User: The target is the clathrin/coatomer adaptor adaptin-like N-terminal domain-containing protein.

Target sequence: MQTDNVELKKLVYLYLMNYAKSQPDLAIMAVNTFVKDCEDTNPLIRALAVRTMGCIRVEKITEYLCEPLRKCMKDEDPYVRKTAAVCVAKLHDMNPKLVEEQGISWFG

Starting minibinder: SPSPRAQARMQRLGSRLFRAVAAGDFEKAQAIVDRVVDDDDDDDDDDDDDEDEAYRRFRALARRARREEEREGPRGAPRVLLSFLERLR

The structures and binding effects discussed here all come from computation, not measurement.

What happens when the binder takes A62G, E86N and L88Q?

Advisor: The variant is predicted to destabilize the complex severely. In the parent, binder L88 in helix 5 rests against target N5, L8 and K9, while A62 and E86 only graze the target. Glycine and asparagine can weaken helices, but no reliable bound structure emerges to show the cause.

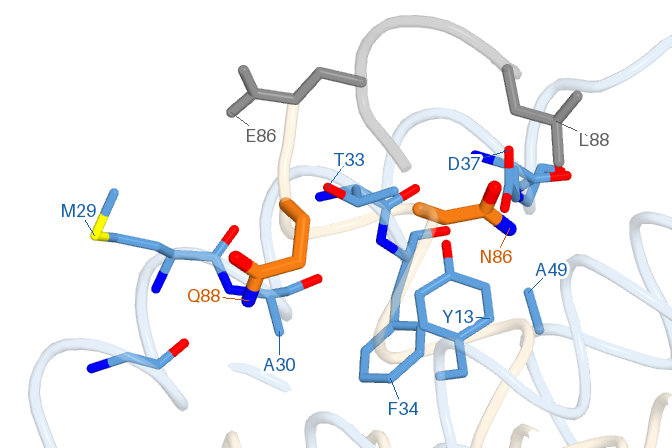
Binder edits L88Q and E86N overlaid on the parent's pose near target T33 and D37, with old side chains gray, new ones orange and target residues blue. Only one of the repeated predictions is pictured each time, with dashes for its possible hydrogen bonds; the text counts only contacts that most of the models share.

User: What about L17F, R57F and L85Y?

Advisor: These are predicted to be very harmful. In the parent, binder L17 in helix 1 meets target L14, R57 in helix 4 meets target L8, and L85 lies against target K9, V12 and Y13. Aromatic rings may not fit these spaces, though the variant's placement is too uncertain to tell.

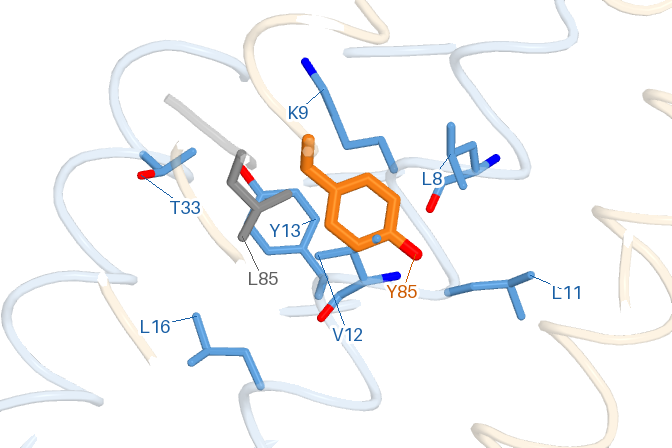
L85Y overlaid on the parent's pose, with target K9, V12 and Y13.

User: And L13Y, F58M and E69Y?

Advisor: The modelled interaction gets much weaker, with no dependable binding arrangement. The edits replace binder L13 against target L11, the F58 ring covering target L8, L11, V12 and Y15, and the E69 carboxylate that hydrogen bonds to target Y19. Any of these could matter.

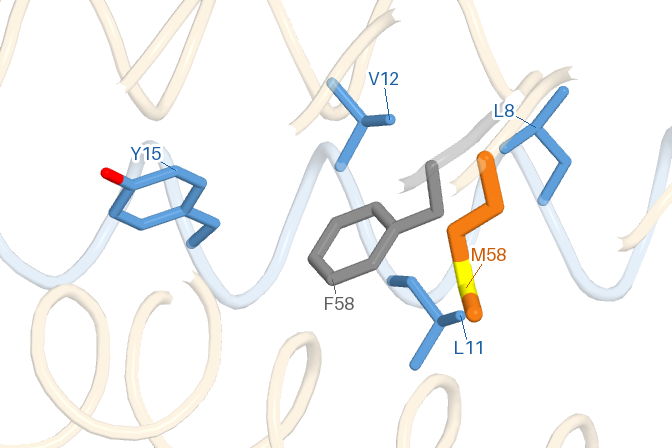
F58M overlaid on the parent's pose, with target L8, L11, V12 and Y15.

User: How do S15G, E27Q and E69D fare?

Advisor: They are predicted to be highly damaging, and the binder's position becomes uncertain. Of the original binder residues, only E69 has a lasting target contact. Aspartate keeps its charge but may be too short to reach target Y19, while glycine could loosen helix 1.

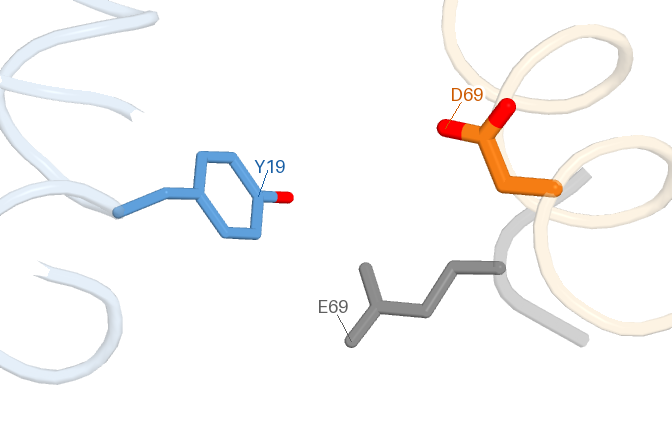
E69D overlaid on the parent's pose, with target Y19.

User: What do L13W, A65V and R75Q do?

Advisor: Together they are predicted to weaken binding greatly. Glutamine lacks the charge behind binder R75's salt bridge to target D25, and the other edits add bulk beside target L11 and Y15. Without a trustworthy structure, these remain possible explanations.

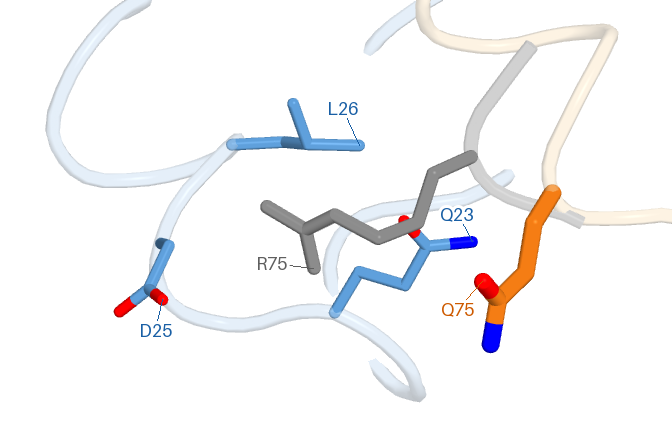
R75Q with target Q23, D25 and L26.

User: What about P2Q, F18Y and L88D?

Advisor: This set is predicted to be harmless, with no clear gain, so the parent stays. Binder Y18 keeps phenylalanine's contacts with target L14, R51 and C55, and its hydroxyl hydrogen bonds to target K90. Binder Q2 loses target D4, D88 disengages, and R89 leaves target K36. Those contacts may be dispensable, or the new bond may compensate.

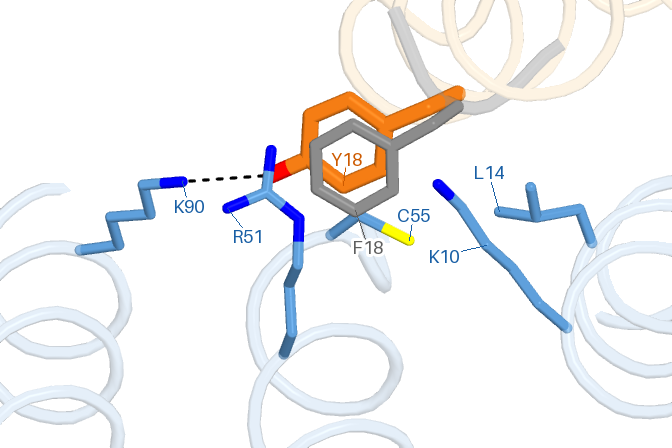
F18Y with target L14, R51, C55 and K90.

User: And M10F, F58L and R75P?

Advisor: A large destabilization of the complex is predicted, leaving no credible docked structure. Binder M10, against target E7 and L11, becomes bulkier, F58 loses its broad ring, and proline removes R75's charge near the start of helix 5. Their effects cannot be separated.

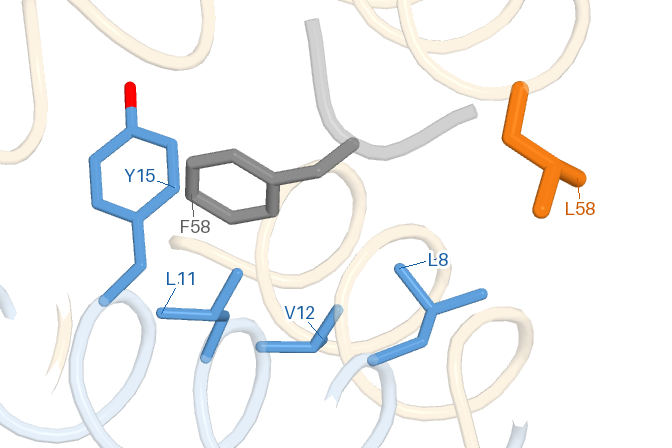
F58L overlaid on the parent's pose, with target L8, L11, V12 and Y15.

User: How about V21Q, L82Q and F84L?

Advisor: The modelled interaction gets weaker. Binder Q21 keeps valine's contact with target L14, reaches M17, and hydrogen bonds to N18 and the L14 backbone. However, binder L82's packing against target L16, M29 and A30 nearly vanishes with glutamine, as does F84's against L8 and V12 with leucine. Lost nonpolar contact plausibly outweighs the new bonds.

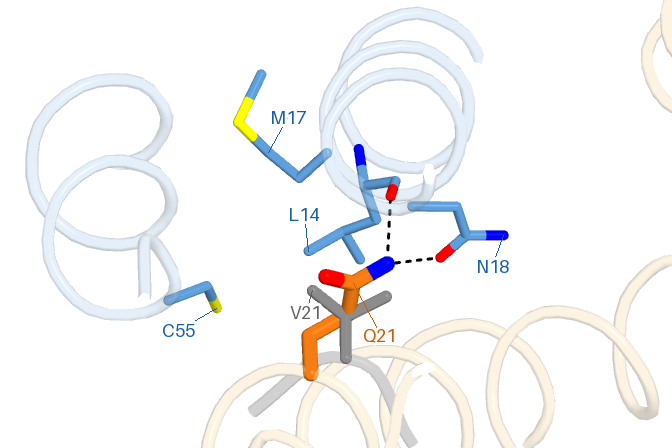
V21Q with target L14, M17 and N18.

User: What happens with F18Y, F26R and Q30N?

Advisor: This variant is predicted to strengthen binding, and it becomes the parent. Binder Y18 again adds a hydrogen bond to target K90. In helix 2, R26 only brushes target N18 and S22, where phenylalanine lay against N18 and K21, and the shorter N30 preserves the hydrogen bond to N18. Binder V21 and A29 gain contacts with target M17 and N18 respectively, suggesting a closer fit. No single edit can be credited.

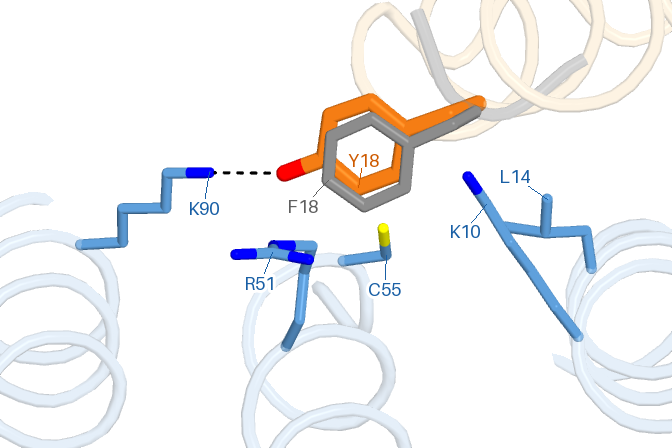
F18Y with target L14, R51, C55 and K90.

User: On that parent, what do Q7R, D47G and P78V do?

Advisor: They are predicted to be advantageous, and all carry forward into a new parent. In helix 5, binder V78 keeps proline's contacts with target Y19 and L26 and adds L16 and M29, nonpolar partners that suit valine. Binder P74 trades a backbone hydrogen bond to target Q23 for packing against Y19. Positions 7 and 47 have no lasting target contact before or after, though they could contribute indirectly.

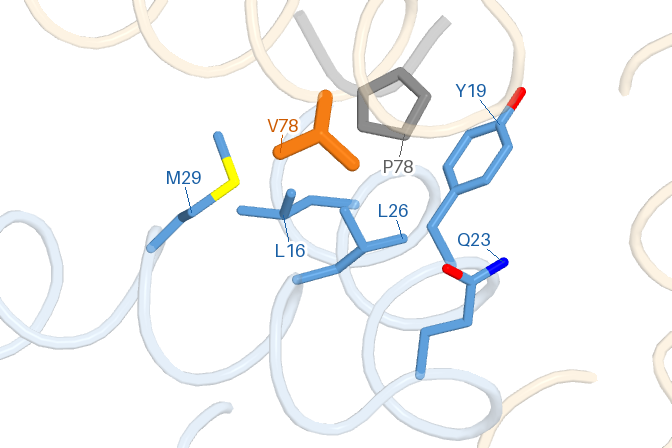
P78V with target L16, Y19, L26 and M29.

User: What about L13A, L17K and L85V?

Advisor: They are predicted to be very damaging. Binder V85 keeps leucine's contacts with target K9, V12, Y13 and T33, but A13 and K17 let go of target L11 and L14. Binder M10 and Y18 lose those same partners, suggesting that helix 1 needs its leucines to stay seated.

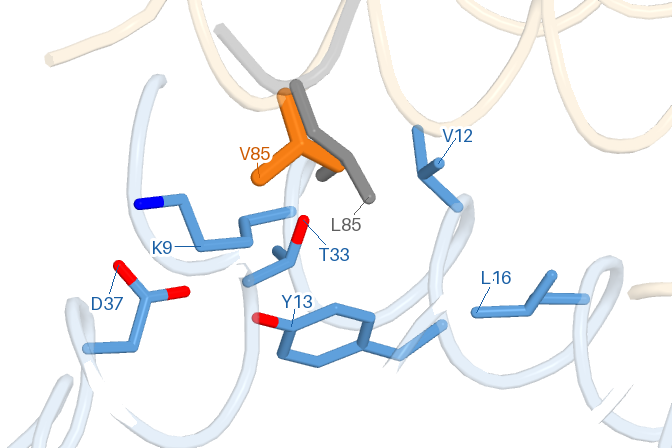
L85V with target K9, V12, Y13 and T33.

User: And Y18F, F58V and L81K?

Advisor: Binding is predicted to weaken sharply, with no reliable placement. Y18F restores the starting residue beside target L14, so suspicion falls more on the others. Valine offers far less surface than binder F58, and lysine brings a charge to where L81 nestles among target V12, Y15, L16 and Y19.

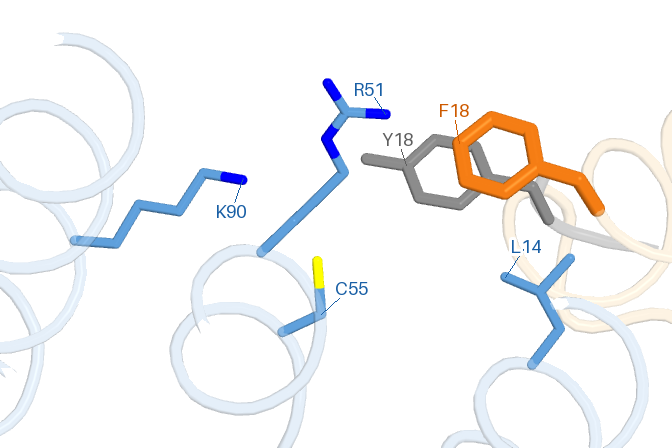
Y18F with target L14, R51, C55 and K90.

User: How do M10L, D48G and F84A fare?

Advisor: They are predicted to be tolerated, without displacing the parent. Binder L10 keeps target E7 but loses L11, and loop position 48 still makes no lasting contact. Binder A84 gives up most of phenylalanine's packing on target L8 and V12, so that ring appears dispensable here.

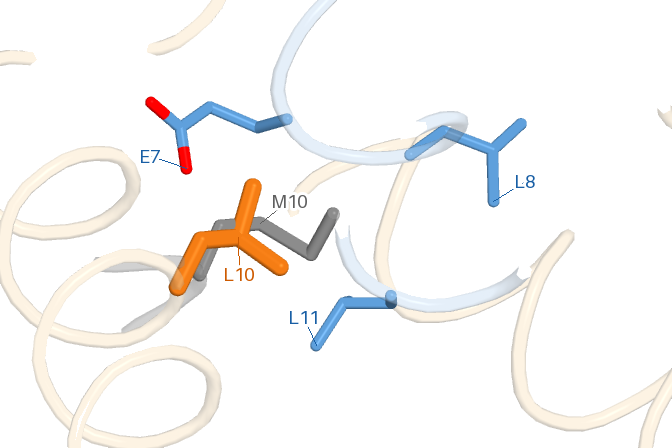
M10L with target E7, L8 and L11.

User: What about L13Q, V21A and V78A?

Advisor: The modelled interaction gets far weaker. Binder A21 retains the contact with target M17 and the backbone hydrogen bond to K21. Polar Q13 loses target L11, while small A78 leaves Y19 and only skims L16, L26 and M29. Nonpolar packing thins in separate places, and either loss could contribute.

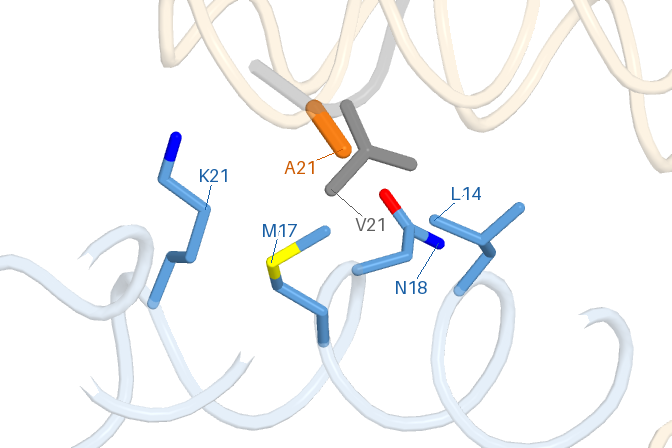
V21A with target L14, M17, N18 and K21.

User: And G24E, F58W and F84I?

Advisor: These are predicted to destabilize the complex. Binder loop residue 24, previously just grazing target K21, now rests against it and forms a salt bridge with target R57. Yet binder W58 and nearby L61 both lose target V12, and I84 loses L8. Tryptophan may be too bulky to sit as phenylalanine does.

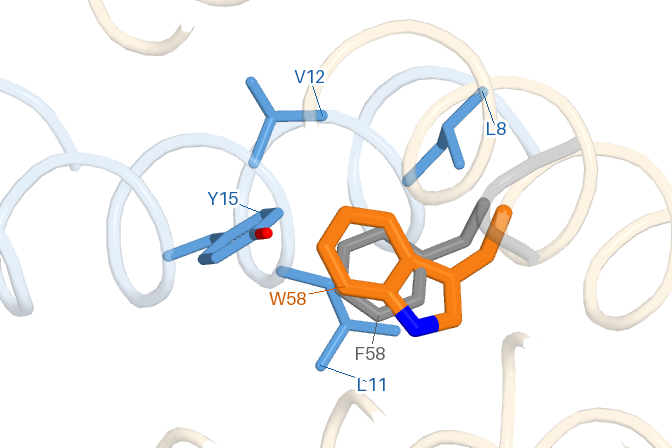
F58W with target L8, L11, V12 and Y15.

User: What if F58W comes with E69R and L82F?

Advisor: That combination is predicted to be severely harmful. Binder W58 now keeps target V12 but loses Y15, and R66 loses its hydrogen bond to Y15. Binder R69 still packs against and hydrogen bonds to target Y19, whereas F82 keeps only M29, losing L16 and A30. The larger rings seem to fit poorly.

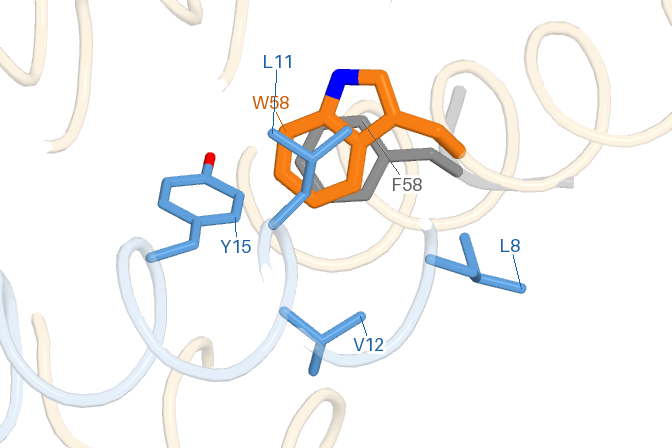
F58W with target L8, L11, V12 and Y15.

User: How about N30T, P74V and L88F?

Advisor: The modelled interaction is about unchanged, and the parent stays. Binder T30's hydroxyl can stand in for the amide, preserving the hydrogen bond to target N18, and V74 rests on target Y19 as proline does. Binder F88 adds target N5 to L8 and K9, without a net benefit.

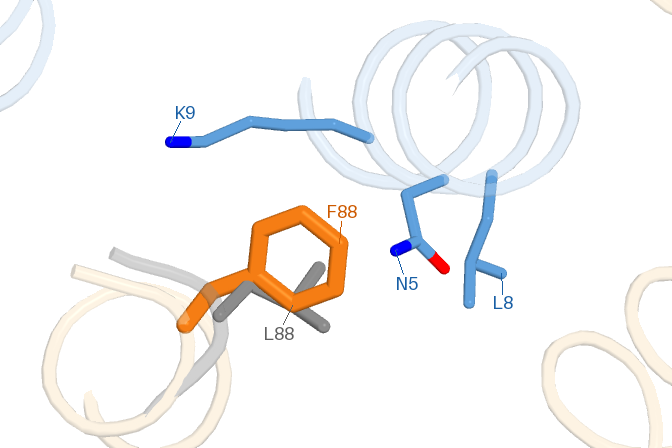
L88F with target N5, L8 and K9.

User: And R75Y, V78A and L88M?

Advisor: They are predicted to be harmless but no improvement. Binder Y75 lies against target L26 and M29 as arginine does, and M88 adds target N5. Binder A78 retains only target L26. Since V78A is tolerated here, L13Q becomes a stronger suspect in the earlier variant containing both, although the accompanying edits could be compensating here.

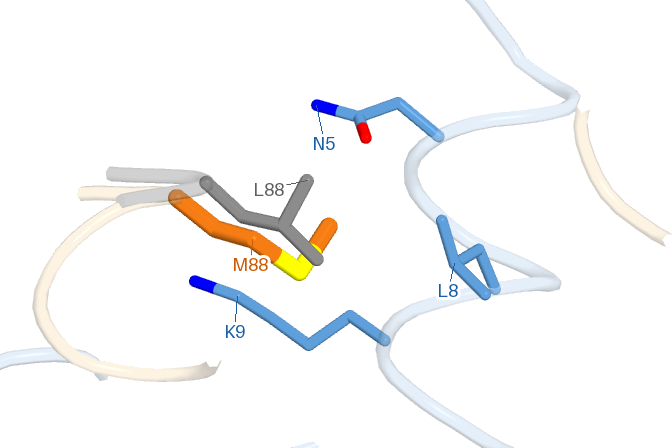
L88M with target N5, L8 and K9.

User: Which design is best overall?

Advisor: It is the current parent, carrying Q7R, F18Y, F26R, Q30N, D47G and P78V. It is predicted to bind far more strongly than the start, with a confidently modelled interface.

Final sequence: SPSPRARARMQRLGSRLYRAVAAGDREKANAIVDRVVDDDDDDDDDGDDDEDEAYRRFRALARRARREEEREGPRGAVRVLLSFLERLR

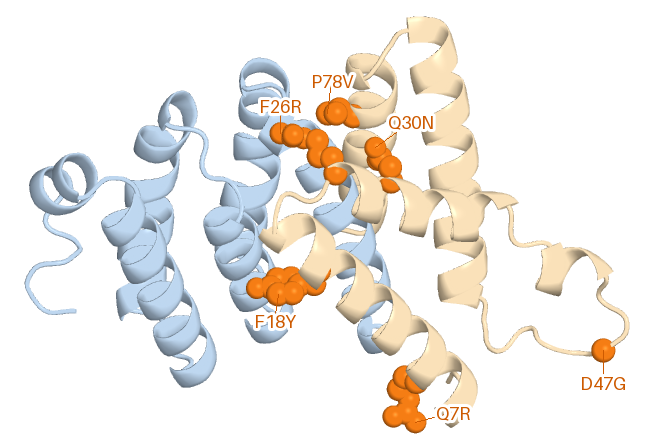
The final complex, with the target pale blue, the binder pale orange and side chains that differ from the start as orange spheres.

User: What does this target want from a binder?

Advisor: The predictions favor close nonpolar packing along the target helix running from L8 to Y19. On the binder, that means phenylalanine at 58, leucines at 13 and 17 against target L11 and L14, and leucines at 81, 82 and 85 around target V12, L16 and M29. Every variant altering these positions is predicted to bind more weakly, though always with other edits present.

Around that core, the predictions favor a small hydrogen-bonding side chain at binder 30 for target N18, and keeping E69 for target Y19. Binder Y18, R26 and V78 belong to helpful combinations, without being shown to be essential. Positions 10, 74, 75, 84 and 88 accept some substitutions.

The predictions argue against putting polar, charged, smaller or bulkier side chains into the core, and against trading its packing for a hydrogen bond or salt bridge at the edge.